The target was the large ribosomal subunit protein bL9 from Deinococcus radiodurans.

Target sequence: MQVILLEPSRLGKTGEVVSVKDGYARNWLIPQGLAVSATRTNMKTLEAQLRSIEKRQAQEKAVAEDLASRLNGVAVELSVRAGEGKIYGAVTHQDVANSLDQLGFDVDRRKIDMPKTVKEVGEYDIAYRAHPEVTIPMKLVVHAAK

The site combined a hydrophobic patch, formed by Ile4, Leu6 and Val36, with a helical face bearing Asn42, Thr45 and Leu46. Nearby lay the acidic Glu7 and accessible backbone between Ile30 and Ser37. The binder was a nanobody of 119 residues, whose three binding loops are called CDR1, CDR2 and CDR3.

Starting design: QGQLVESGGGLVQPGGSLRLSCADAGSILSSSQNAWYRQAPGKERELVARISRLGLTDYADFVKGRFTISRDNAKSTLYLQMNSLKPEDTAMYYCARFDRRGDERYDYWGQGTRVTVSA

Here is the predicted structure of the unmutated complex.
Amino acid sequence: MQVILLEPSRLGKTGEVVSVKDGYARNWLIPQGLAVSATRTNMKTLEAQLRSIEKRQAQEKAVAEDLASRLNGVAVELSVRAGEGKIYGAVTHQDVANSLDQLGFDVDRRKIDMPKTVKEVGEYDIAYRAHPEVTIPMKLVVHAAK
Amino acid sequence: QGQLVESGGGLVQPGGSLRLSCADAGSILSSSQNAWYRQAPGKERELVARISRLGLTDYADFVKGRFTISRDNAKSTLYLQMNSLKPEDTAMYYCARFDRRGDERYDYWGQGTRVTVSA
């Protein structure tokens, strides 16, 4: 008997169609609300839901790839107070996000990959994880302010 | 909030139709599974129809295509369209919501709406 899973389990993930013994489906999975029968109506509904999810995921990836093309070659430049090459304090993820915002890029600071501690002037390799499949390499350039 | 309020019951002739509604005042029904149950006098409460968060449905065998469960998430309302009603469908009809948290199941029930099918 084929059933559609309604919750994750050792049988599979939510929305997965699996074959199980008829008694297991009729006497346990379905009465417990863990699955429903793979009827024609349920399969059509499931297919529509999966297409909607795939379309949304493709759109999200396309947006991330567009951002990658616009950020290609962009250097994030920050001028900070420093003495002997060391800055007062540290450059933070928020500082980088603010600089990107000033350049017209709306980014999530939690997705910026940079060294834990940026306390010196210089160049640093950083990245923006725009999407699980799209990571954008960038440069952080820290200058001493006058 | 888990308060469910049924409406749309009444007296109808055999072969007639009714549409039951269930409102969830202050909660989104799409967060769990929703169901309609019924109980005739002297009988056990029995499943009529169930709908999952994904809109997947399951019907009791006695429904035989006569009833349709549906949900309007924007209005937080569950429906049961009942066609070709028979005297055997006479019962109190209850709206239910089932939540799972791990292995624990939490059931929320409405007060019921009466359906009477008689000549």
């Amino acid at each position: 008997m084929q059933v559609i899973l309604l919750e994750p389990s050792r049988l599979g993930k939510t929305g997965e169609v699996v074959s199980v013994k008829d008694g297991y489906a009729r006497n346990w999975l379905i009465p417990q609300g863990l699955a429903v029968s793979a009827t024609r109506t349920n399969m059509k509904t499931l297919e529509a839901q999966l297409r909607s999810i795939e379309k949304r995921q493709a759109q999200e990836k396309a947006v991330a790839e567009d951002l990658a093309s616009r950020l290609n070659g962009v250097a994030v430049e920050l001028s900070v107070r420093a003495g002997e090459g060391k800055i007062y304090g540290a450059v933070t993820h928020q500082d980088v996000a603010n600089s990107l915002d000033q350049l017209g890029f709306d980014v999530d600071r939690r997705k910026i990959d940079m060294p834990k501690t940026v306390k010196e002037v210089g160049e640093y390799d950083i990245a923006y994880r725009a999407h699980p499949e799209v990571t954008i390499p960038m440069k952080l350039v820290v200058h001493a302010a006058k | 909030q888990g308060q469910l309020v049924e409406s749309g019951g009444g007296l109808v002739q055999p072969g007639g139709s009714l549409r039951l509604s269930c409102a969830d005042a202050g909660s989104i029904l799409s967060s769990s599974q929703n169901a309609w149950y019924r109980q005739a006098p002297g009988k056990e409460r029995e499943l009529v129809a169930r709908i999952s968060r994904l809109g997947l449905t399951d019907y009791a065998d006695f429904v035989k295509g006569r009833f349709t469960i549906s949900r309007d998430n924007a209005k937080s309302t569950l429906y049961l369209q009942m066609n070709s009603l028979k005297p055997e469908d006479t019962a109190m009809y209850y709206c239910a919501r089932f939540d799972r948290r791990g292995d624990e199941r939490y059931d929320y029930w409405g007060q019921g709406t009466r359906v009477t099918v008689s000549a």

At the outset, the binder's CDR2 placed Leu56 on the hydrophobic patch and Ser52 against target Leu6, while its Thr57 and Arg50 hydrogen-bonded to target Asn42 and the Ile30 backbone, respectively. Gln33 in CDR1 met target Gly33, and Arg100 in CDR3 lay against target Glu7. All structures here, and all gains, losses and ties in binding, were computed rather than measured. Each variant was made from, and compared with, the best design up to that point, called the baseline.

## Variant 1: Arg100 to Met

Binder Arg100 rested against target Glu7 and Leu34 and hydrogen-bonded to the backbone of Gln32. Changing it to Met likely made the nanobody a looser binder than the baseline, according to the prediction. No reliable bound arrangement emerged. Methionine is long and flexible but uncharged, which suggested that a positive charge near the target's Glu7 mattered. Arg100 stayed.

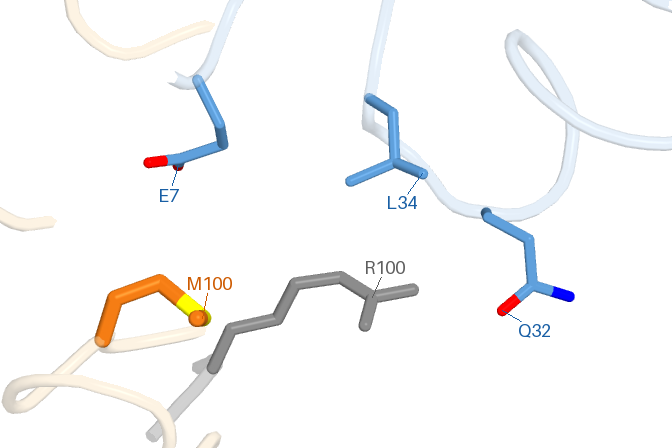
Arg100 to Met, with the old side chain in gray, the new one in orange and target Glu7, Gln32 and Leu34 in blue. Throughout, dashed lines are the polar contacts of just the one model drawn; the text follows the consensus of the predictions, so the two can differ.

## Variant 2: Thr57 to Ile and Asp58 to Glu

In CDR2, Thr57 bonded to target Asn42 through both backbone and side chain, while Asp58 only grazed target Ile30 and Val36. Per the model, changing them to Ile and Glu probably boosted affinity for the target.

Ile57 kept just the backbone bond. Glu58 settled against target Ile30 and Val36 and hydrogen-bonded to the backbone and side chain of Ser37. Elsewhere, binder Arg50 switched its bond from the backbone of target Ile30 to that of Pro31, and binder Arg100 let go of target Gln32. The bonds to Ser37 were a plausible source of the gain, but this variant alone could not separate the two changes. Both entered the baseline.

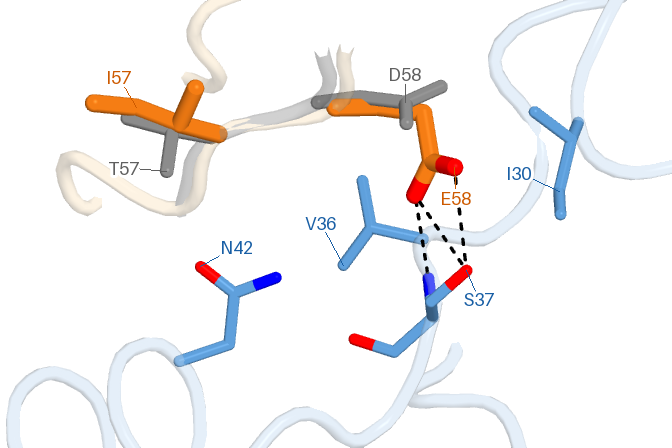
Thr57 to Ile and Asp58 to Glu, with target Ile30, Val36, Ser37 and Asn42.

## Variant 3: Arg100 to Lys

Binder Arg100 now leaned on target Glu7 and formed a salt bridge with it. The predicted effect on binding of changing it to Lys was positive. Lys100 preserved the salt bridge, consistent with the need for charge inferred from methionine. Its smaller charged group may have fitted more easily, although no new contact explained the advantage. Lys100 was carried forward.

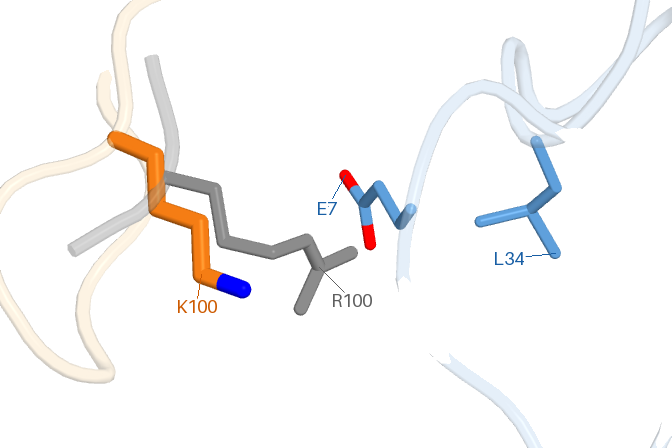
Arg100 to Lys, with target Glu7 and Leu34.

## Variant 4: Ile28 to Leu and Leu29 to Phe

Consider next Ile28 to Leu and Leu29 to Phe, at CDR1 positions that made no lasting contact with the target. Together they were predicted to hurt binding slightly. Neither new residue engaged the target, and contacts shifted only elsewhere, with binder Gln33 replacing Arg50 against target Gly33. The altered side chains may have nudged the shape of the loop. The baseline stood.

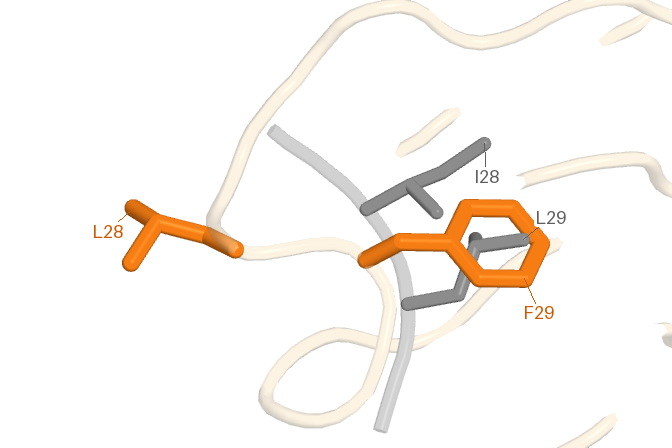
Ile28 to Leu and Leu29 to Phe, with the old binder overlaid on the new pose.

## Variant 5: Glu58 to Asp

Binder Glu58 lay against target Ile30 and hydrogen-bonded to Ser37. Returning it to Asp likely made the modelled nanobody a far looser binder than the baseline. The variant could not be placed on the target with confidence. Aspartate has the same charge but is one methylene shorter, so side-chain geometry appeared to matter here. Glu58 was retained.

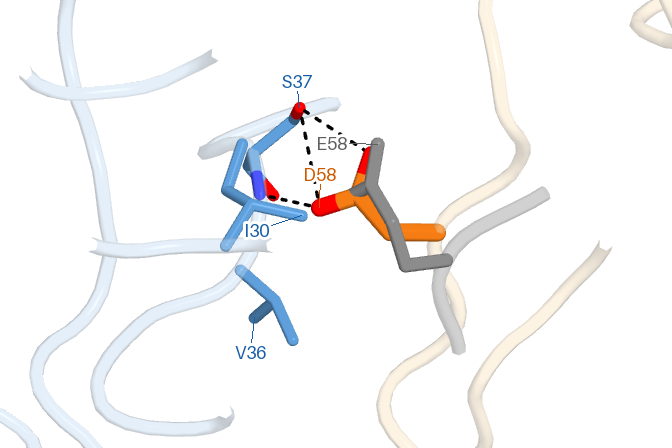
Glu58 to Asp, with target Ile30, Val36 and Ser37.

## Variant 6: Leu56 to Phe and Glu58 to Trp

Binder Leu56 nestled among target Ile4, Val36, Asn42, Thr45 and Leu46, while Glu58 held target Ile30 and Ser37. Per the model, replacing them with Phe and Trp probably lowered affinity sharply. No dependable complex was found. The aromatic rings may have been too bulky, and tryptophan cannot accept hydrogen bonds as a carboxylate does, but the loss could not be assigned to either change alone. Both were discarded.

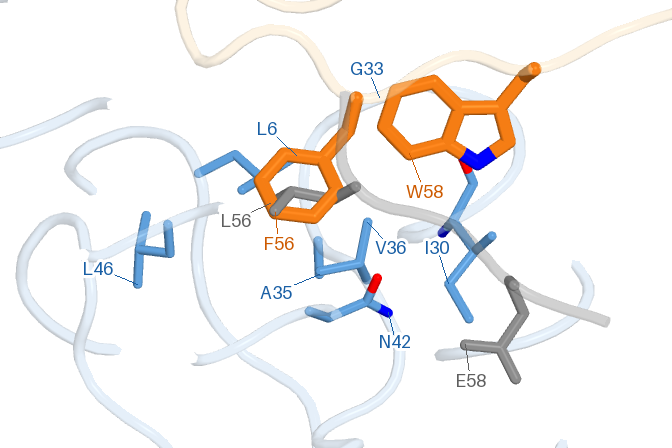
Leu56 to Phe and Glu58 to Trp, with target residues including Leu6, Ile30, Val36, Asn42 and Leu46.

## Variant 7: Ile57 to Thr

Binder Ile57 bonded to target Asn42 through its backbone. The computed effect of restoring Thr was about neutral. Threonine kept that bond and regained its side-chain bond to Asn42, which perhaps only replaced a similar bond to water. Read alongside variant 5, this pointed to Glu58 as the useful change in variant 2. Ile57 remained.

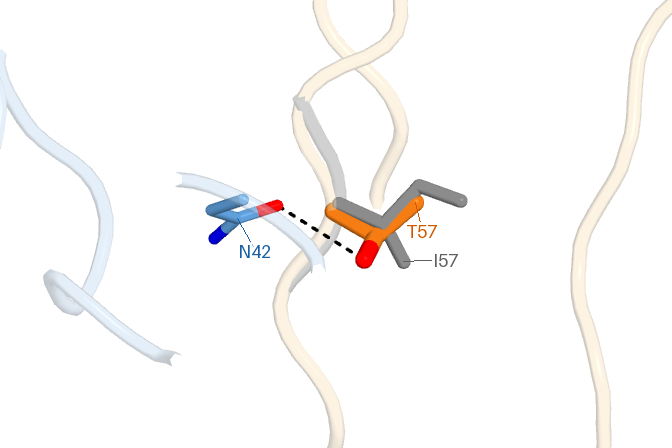
Ile57 to Thr, with target Asn42.

## Variant 8: Arg105 to Met

Take now Arg105 to Met, at a CDR3 residue that formed a salt bridge with target Glu7. It hurt predicted binding. Met105 found no steady partner, and a new salt bridge between binder Asp61 and target Arg26 did not make up the difference. As at position 100, removing a positive charge near Glu7 was the likely cost. Arg105 was kept.

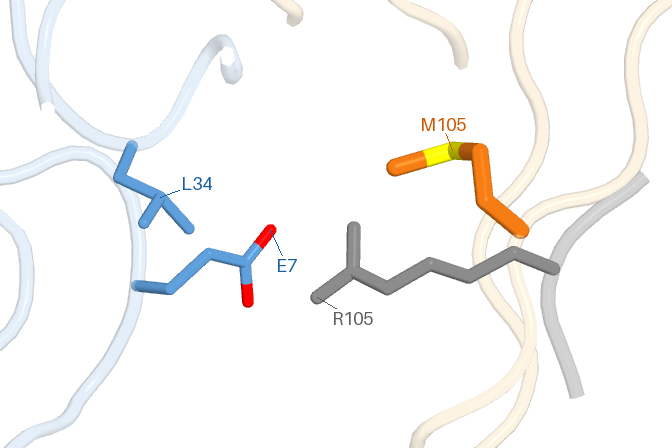
Arg105 to Met, with target Glu7 and Leu34.

## Variant 9: Leu54 to Ala

Leu54 in CDR2 used its backbone to hydrogen-bond to target Gln49. Trimming it to Ala likely made the nanobody a slightly tighter binder in the model. Ala54 merely brushed target Thr45 and Gln49, but Asp103 in CDR3 came to rest on target Asp108 and bonded to its backbone, despite their like charges. The smaller side chain may have let the binder settle a little differently. Ala54 joined the baseline.

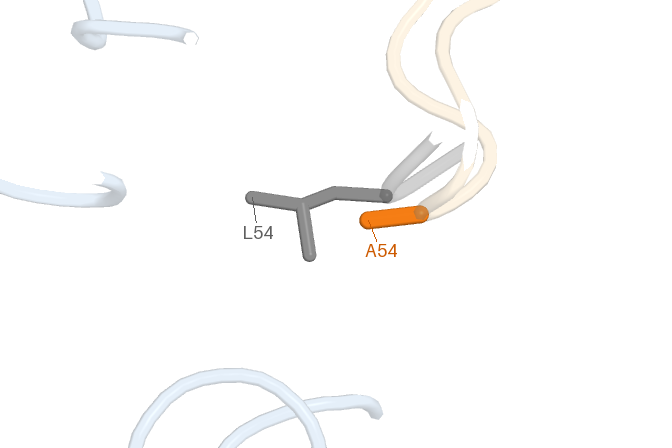
Leu54 to Ala, with the old binder overlaid on the new pose.

## Variant 10: Asn34 to Met

Asn34 in CDR1 had no regular contact with the target. Per the model, changing it to Met probably did not alter affinity. Met34 also stayed out of the interface, which would explain the indifference, although binder Ala54 gained contact with target Ile53 and binder Glu58 with target Val36. The change was not adopted.

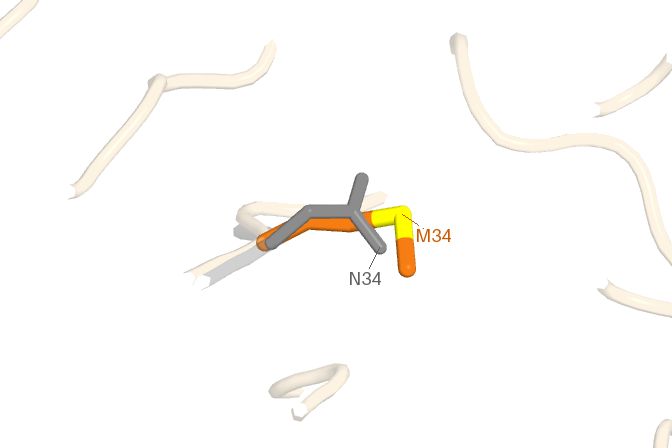
Asn34 to Met in the binder.

## Variant 11: Arg105 to Leu

In the current baseline, binder Arg105 hydrogen-bonded to the backbone of target Gln32. The predicted effect of changing it to Leu was strongly negative. The variant had no trustworthy placement on the target. Like methionine, leucine offers neither a charge nor a side-chain hydrogen-bond donor, so both results suggested that this position needed arginine's polar end. Arg105 again stayed.

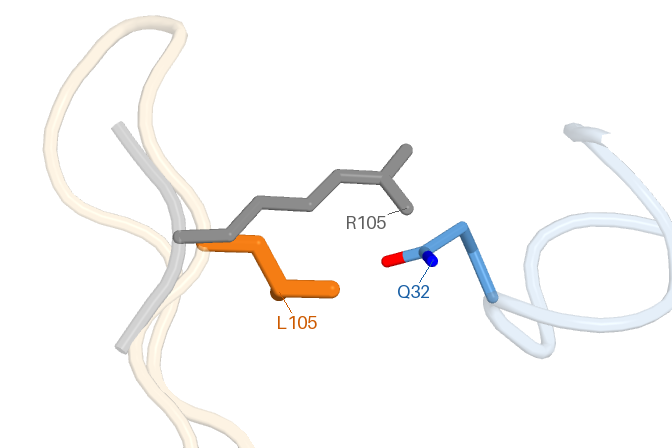
Arg105 to Leu, with target Gln32 and the old binder overlaid on the new pose.

## Variant 12: Arg53 to Gln

Consider Arg53 to Gln, at a CDR2 residue that only skimmed target Arg56. It was predicted to help binding. Gln53 made no persistent contact, so the benefit probably came from relieving repulsion between two positive side chains. A residue can thus improve a design without acquiring a partner. Gln53 was carried forward.

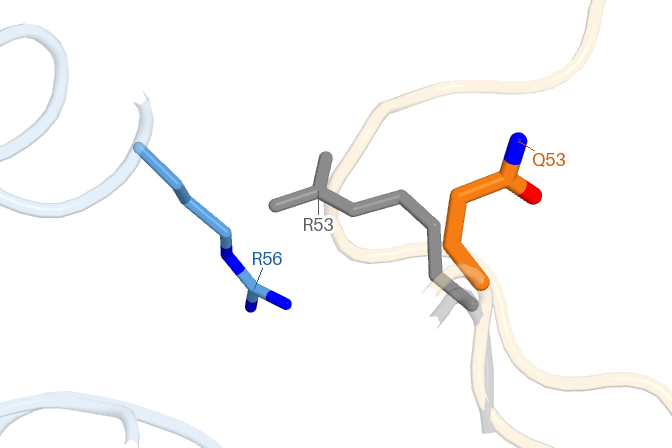
Arg53 to Gln, with target Arg56.

## Variant 13: Leu56 to Phe and Glu58 to Thr

Binder Leu56 sat among target Ile4, Leu6, Val36, Asn42 and Thr45, and Glu58 still engaged target Ile30 and Ser37. Changing them to Phe and Thr likely made the nanobody a far looser binder, by the computed estimate.

The binder shifted on the target. Phe56 lay against target Leu6, Thr14, Leu46, Leu50 and Ile53, while Thr58 scarcely reached Leu6 and Val36. Hydrogen bonds to target Gly33, Ser37, Asn42 and Arg56 disappeared, and new CDR1 contacts did not compensate. Phenylalanine may have fitted the leucine's niche poorly, but both variants containing it also lacked Glu58, so its own effect remained unknown. The baseline was unchanged.

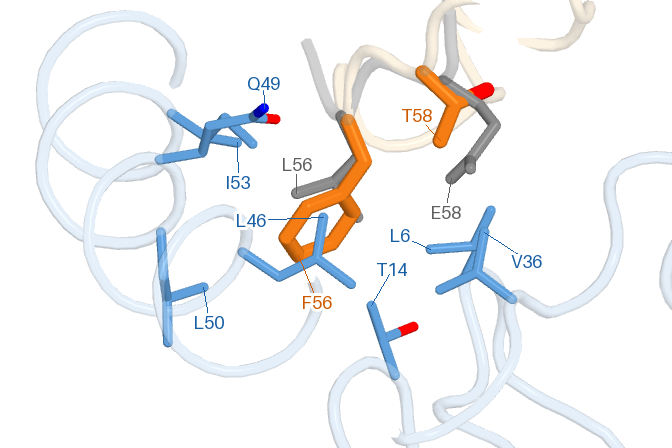
Leu56 to Phe and Glu58 to Thr, with target residues including Leu6, Val36, Leu46 and Ile53, and the old binder overlaid on the new pose.

## Variant 14: Gln33 to Ser

Binder Gln33 hydrogen-bonded to the backbone of target Gly33. Per the model, shortening it to Ser probably lowered affinity greatly. The bound arrangement became uncertain. Serine can also donate a hydrogen bond, but it was presumably too short to span the same gap. Gln33 was retained.

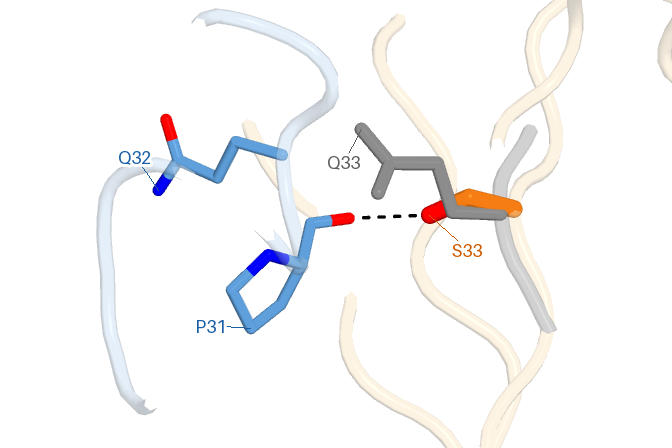
Gln33 to Ser, with target Pro31 and Gln32 and the old binder overlaid on the new pose.

## Variant 15: Ser30 to Tyr

Ser30 in CDR1 bonded through its backbone to target Arg56. The expected effect on binding of changing it to Tyr was essentially neutral. Tyr30 kept the bond and rested against target Gln59, while binder Ser31 and Gln53 gained bonds to target Arg56. A contact made by the backbone can survive a very different side chain, which may explain the tolerance. Ser30 remained.

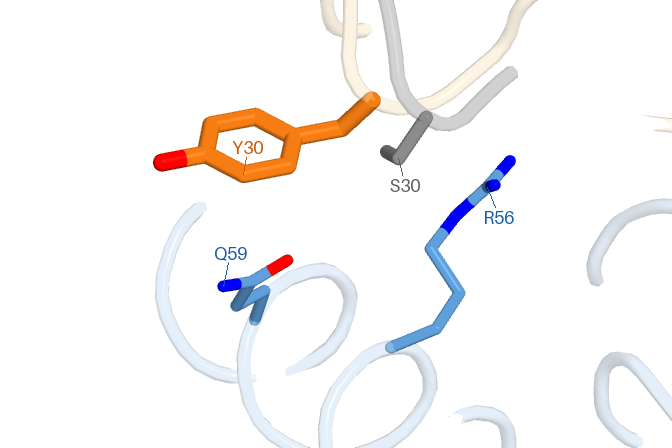
Ser30 to Tyr, with target Arg56 and Gln59.

## Variant 16: Glu104 to Tyr

Take next Glu104 to Tyr, at a CDR3 residue whose negative charge lay close to that of target Asp106. It left predicted binding about the same. Tyr104 lay against target Asp106 and hydrogen-bonded to it and to Asp101. However, binder Ser30 lost its bond to target Arg56, and Lys100 fitted less closely against target Glu7, so gains and losses may have cancelled. Glu104 was kept.

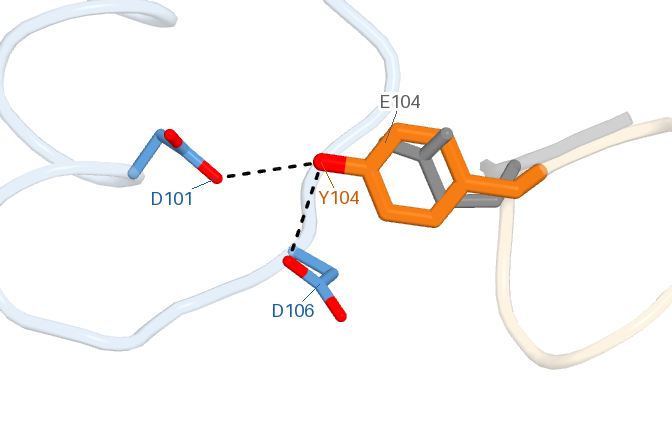
Glu104 to Tyr, with target Asp101 and Asp106.

## Variant 17: Glu58 to Asp on a later baseline

With Gln53 and Ala54 now present, binder Glu58 still touched target Ile30 and bonded to Ser37. Changing it to Asp likely made the nanobody a much looser binder in the prediction. This time Asp58 was seen to keep those contacts and add target Val36, while binder Ser30 lost its bond to target Arg56 and Gln53 gained one. These contacts did not explain so large a loss. Possibly the shorter side chain reached Ser37 only at some cost to the overall fit. Glu58 stayed.

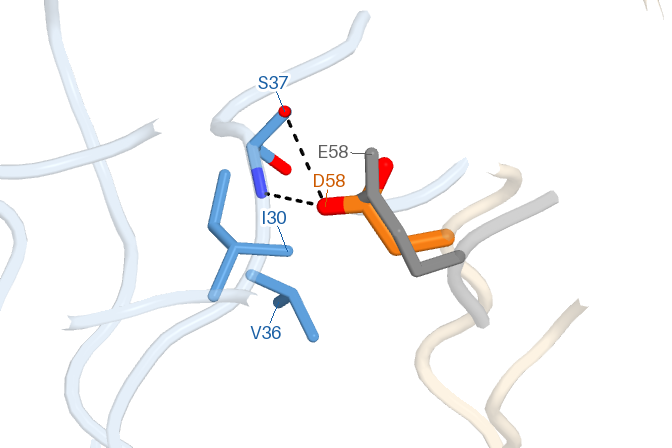
Glu58 to Asp, with target Ile30, Val36 and Ser37.

## Variant 18: Ser31 to Trp

Ser31 in CDR1 made only glancing contact with target Arg56. Per the model, changing it to Trp probably lowered affinity by a wide margin. The binder moved, with Trp31 lying against target Lys111 and the stretch from Arg129 to Pro132. Binder Arg97 came near the like charge of target Arg129, and Ser30 lost its bond to target Arg56. The large ring may not have fitted the original arrangement. The change was dropped.

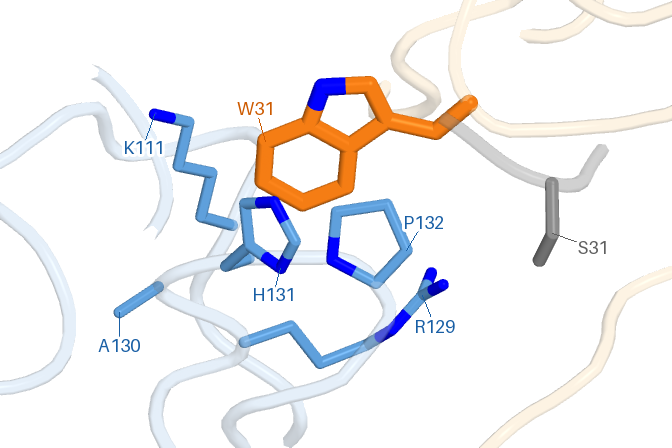
Ser31 to Trp, with target Lys111, Arg129, Ala130, His131 and Pro132, and the old binder overlaid on the new pose.

## The resulting design

The best design was variant 12, which carried Arg53 to Gln, Leu54 to Ala, Thr57 to Ile, Asp58 to Glu and Arg100 to Lys. It was predicted to bind far better than the starting design, with moderate confidence in the modelled interface.

Final design: QGQLVESGGGLVQPGGSLRLSCADAGSILSSSQNAWYRQAPGKERELVARISQAGLIEYADFVKGRFTISRDNAKSTLYLQMNSLKPEDTAMYYCARFDKRGDERYDYWGQGTRVTVSA

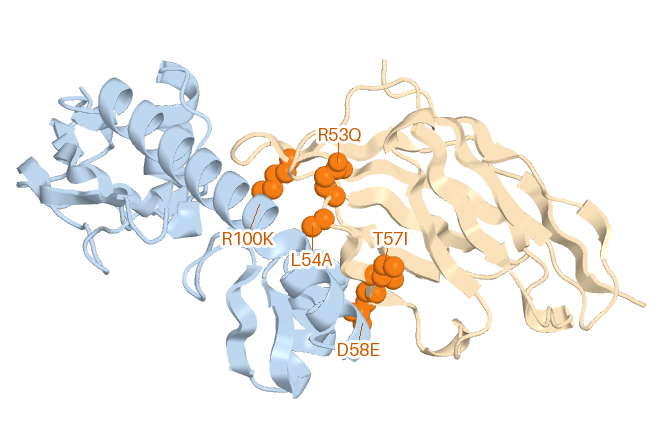
The final complex, with the target in pale blue, the binder in pale orange and side chains that differ from the start as orange spheres.

The predictions favored an interface built around the binder's CDR2. Glutamate at position 58 bonded to target Ser37 and was strongly preferred to aspartate. Leucine at 56 covered the hydrophobic patch, although it was never changed alone. Position 57 held target Asn42 through its backbone and accepted either Ile or Thr. Neutral glutamine was preferred to arginine at 53, near target Arg56, and a small side chain was slightly preferred at 54.

In the other loops, the predictions favored glutamine at 33 to reach the target's backbone, lysine at 100 to pair with target Glu7, and arginine at 105, although its contacts varied between models. Binder Arg50 bonded to the backbone of target Pro31, and binder Asp103 met target Asp108, Lys111 and Tyr128, but neither was tested. Extra contacts from tyrosine at 30 or 104 brought no clear computed benefit. The changes to avoid, by these predictions, were hydrophobic replacements for the positive charges at 100 and 105, shorter side chains at 33 and 58, tryptophan at 31, and phenylalanine at 56 combined with the loss of Glu58.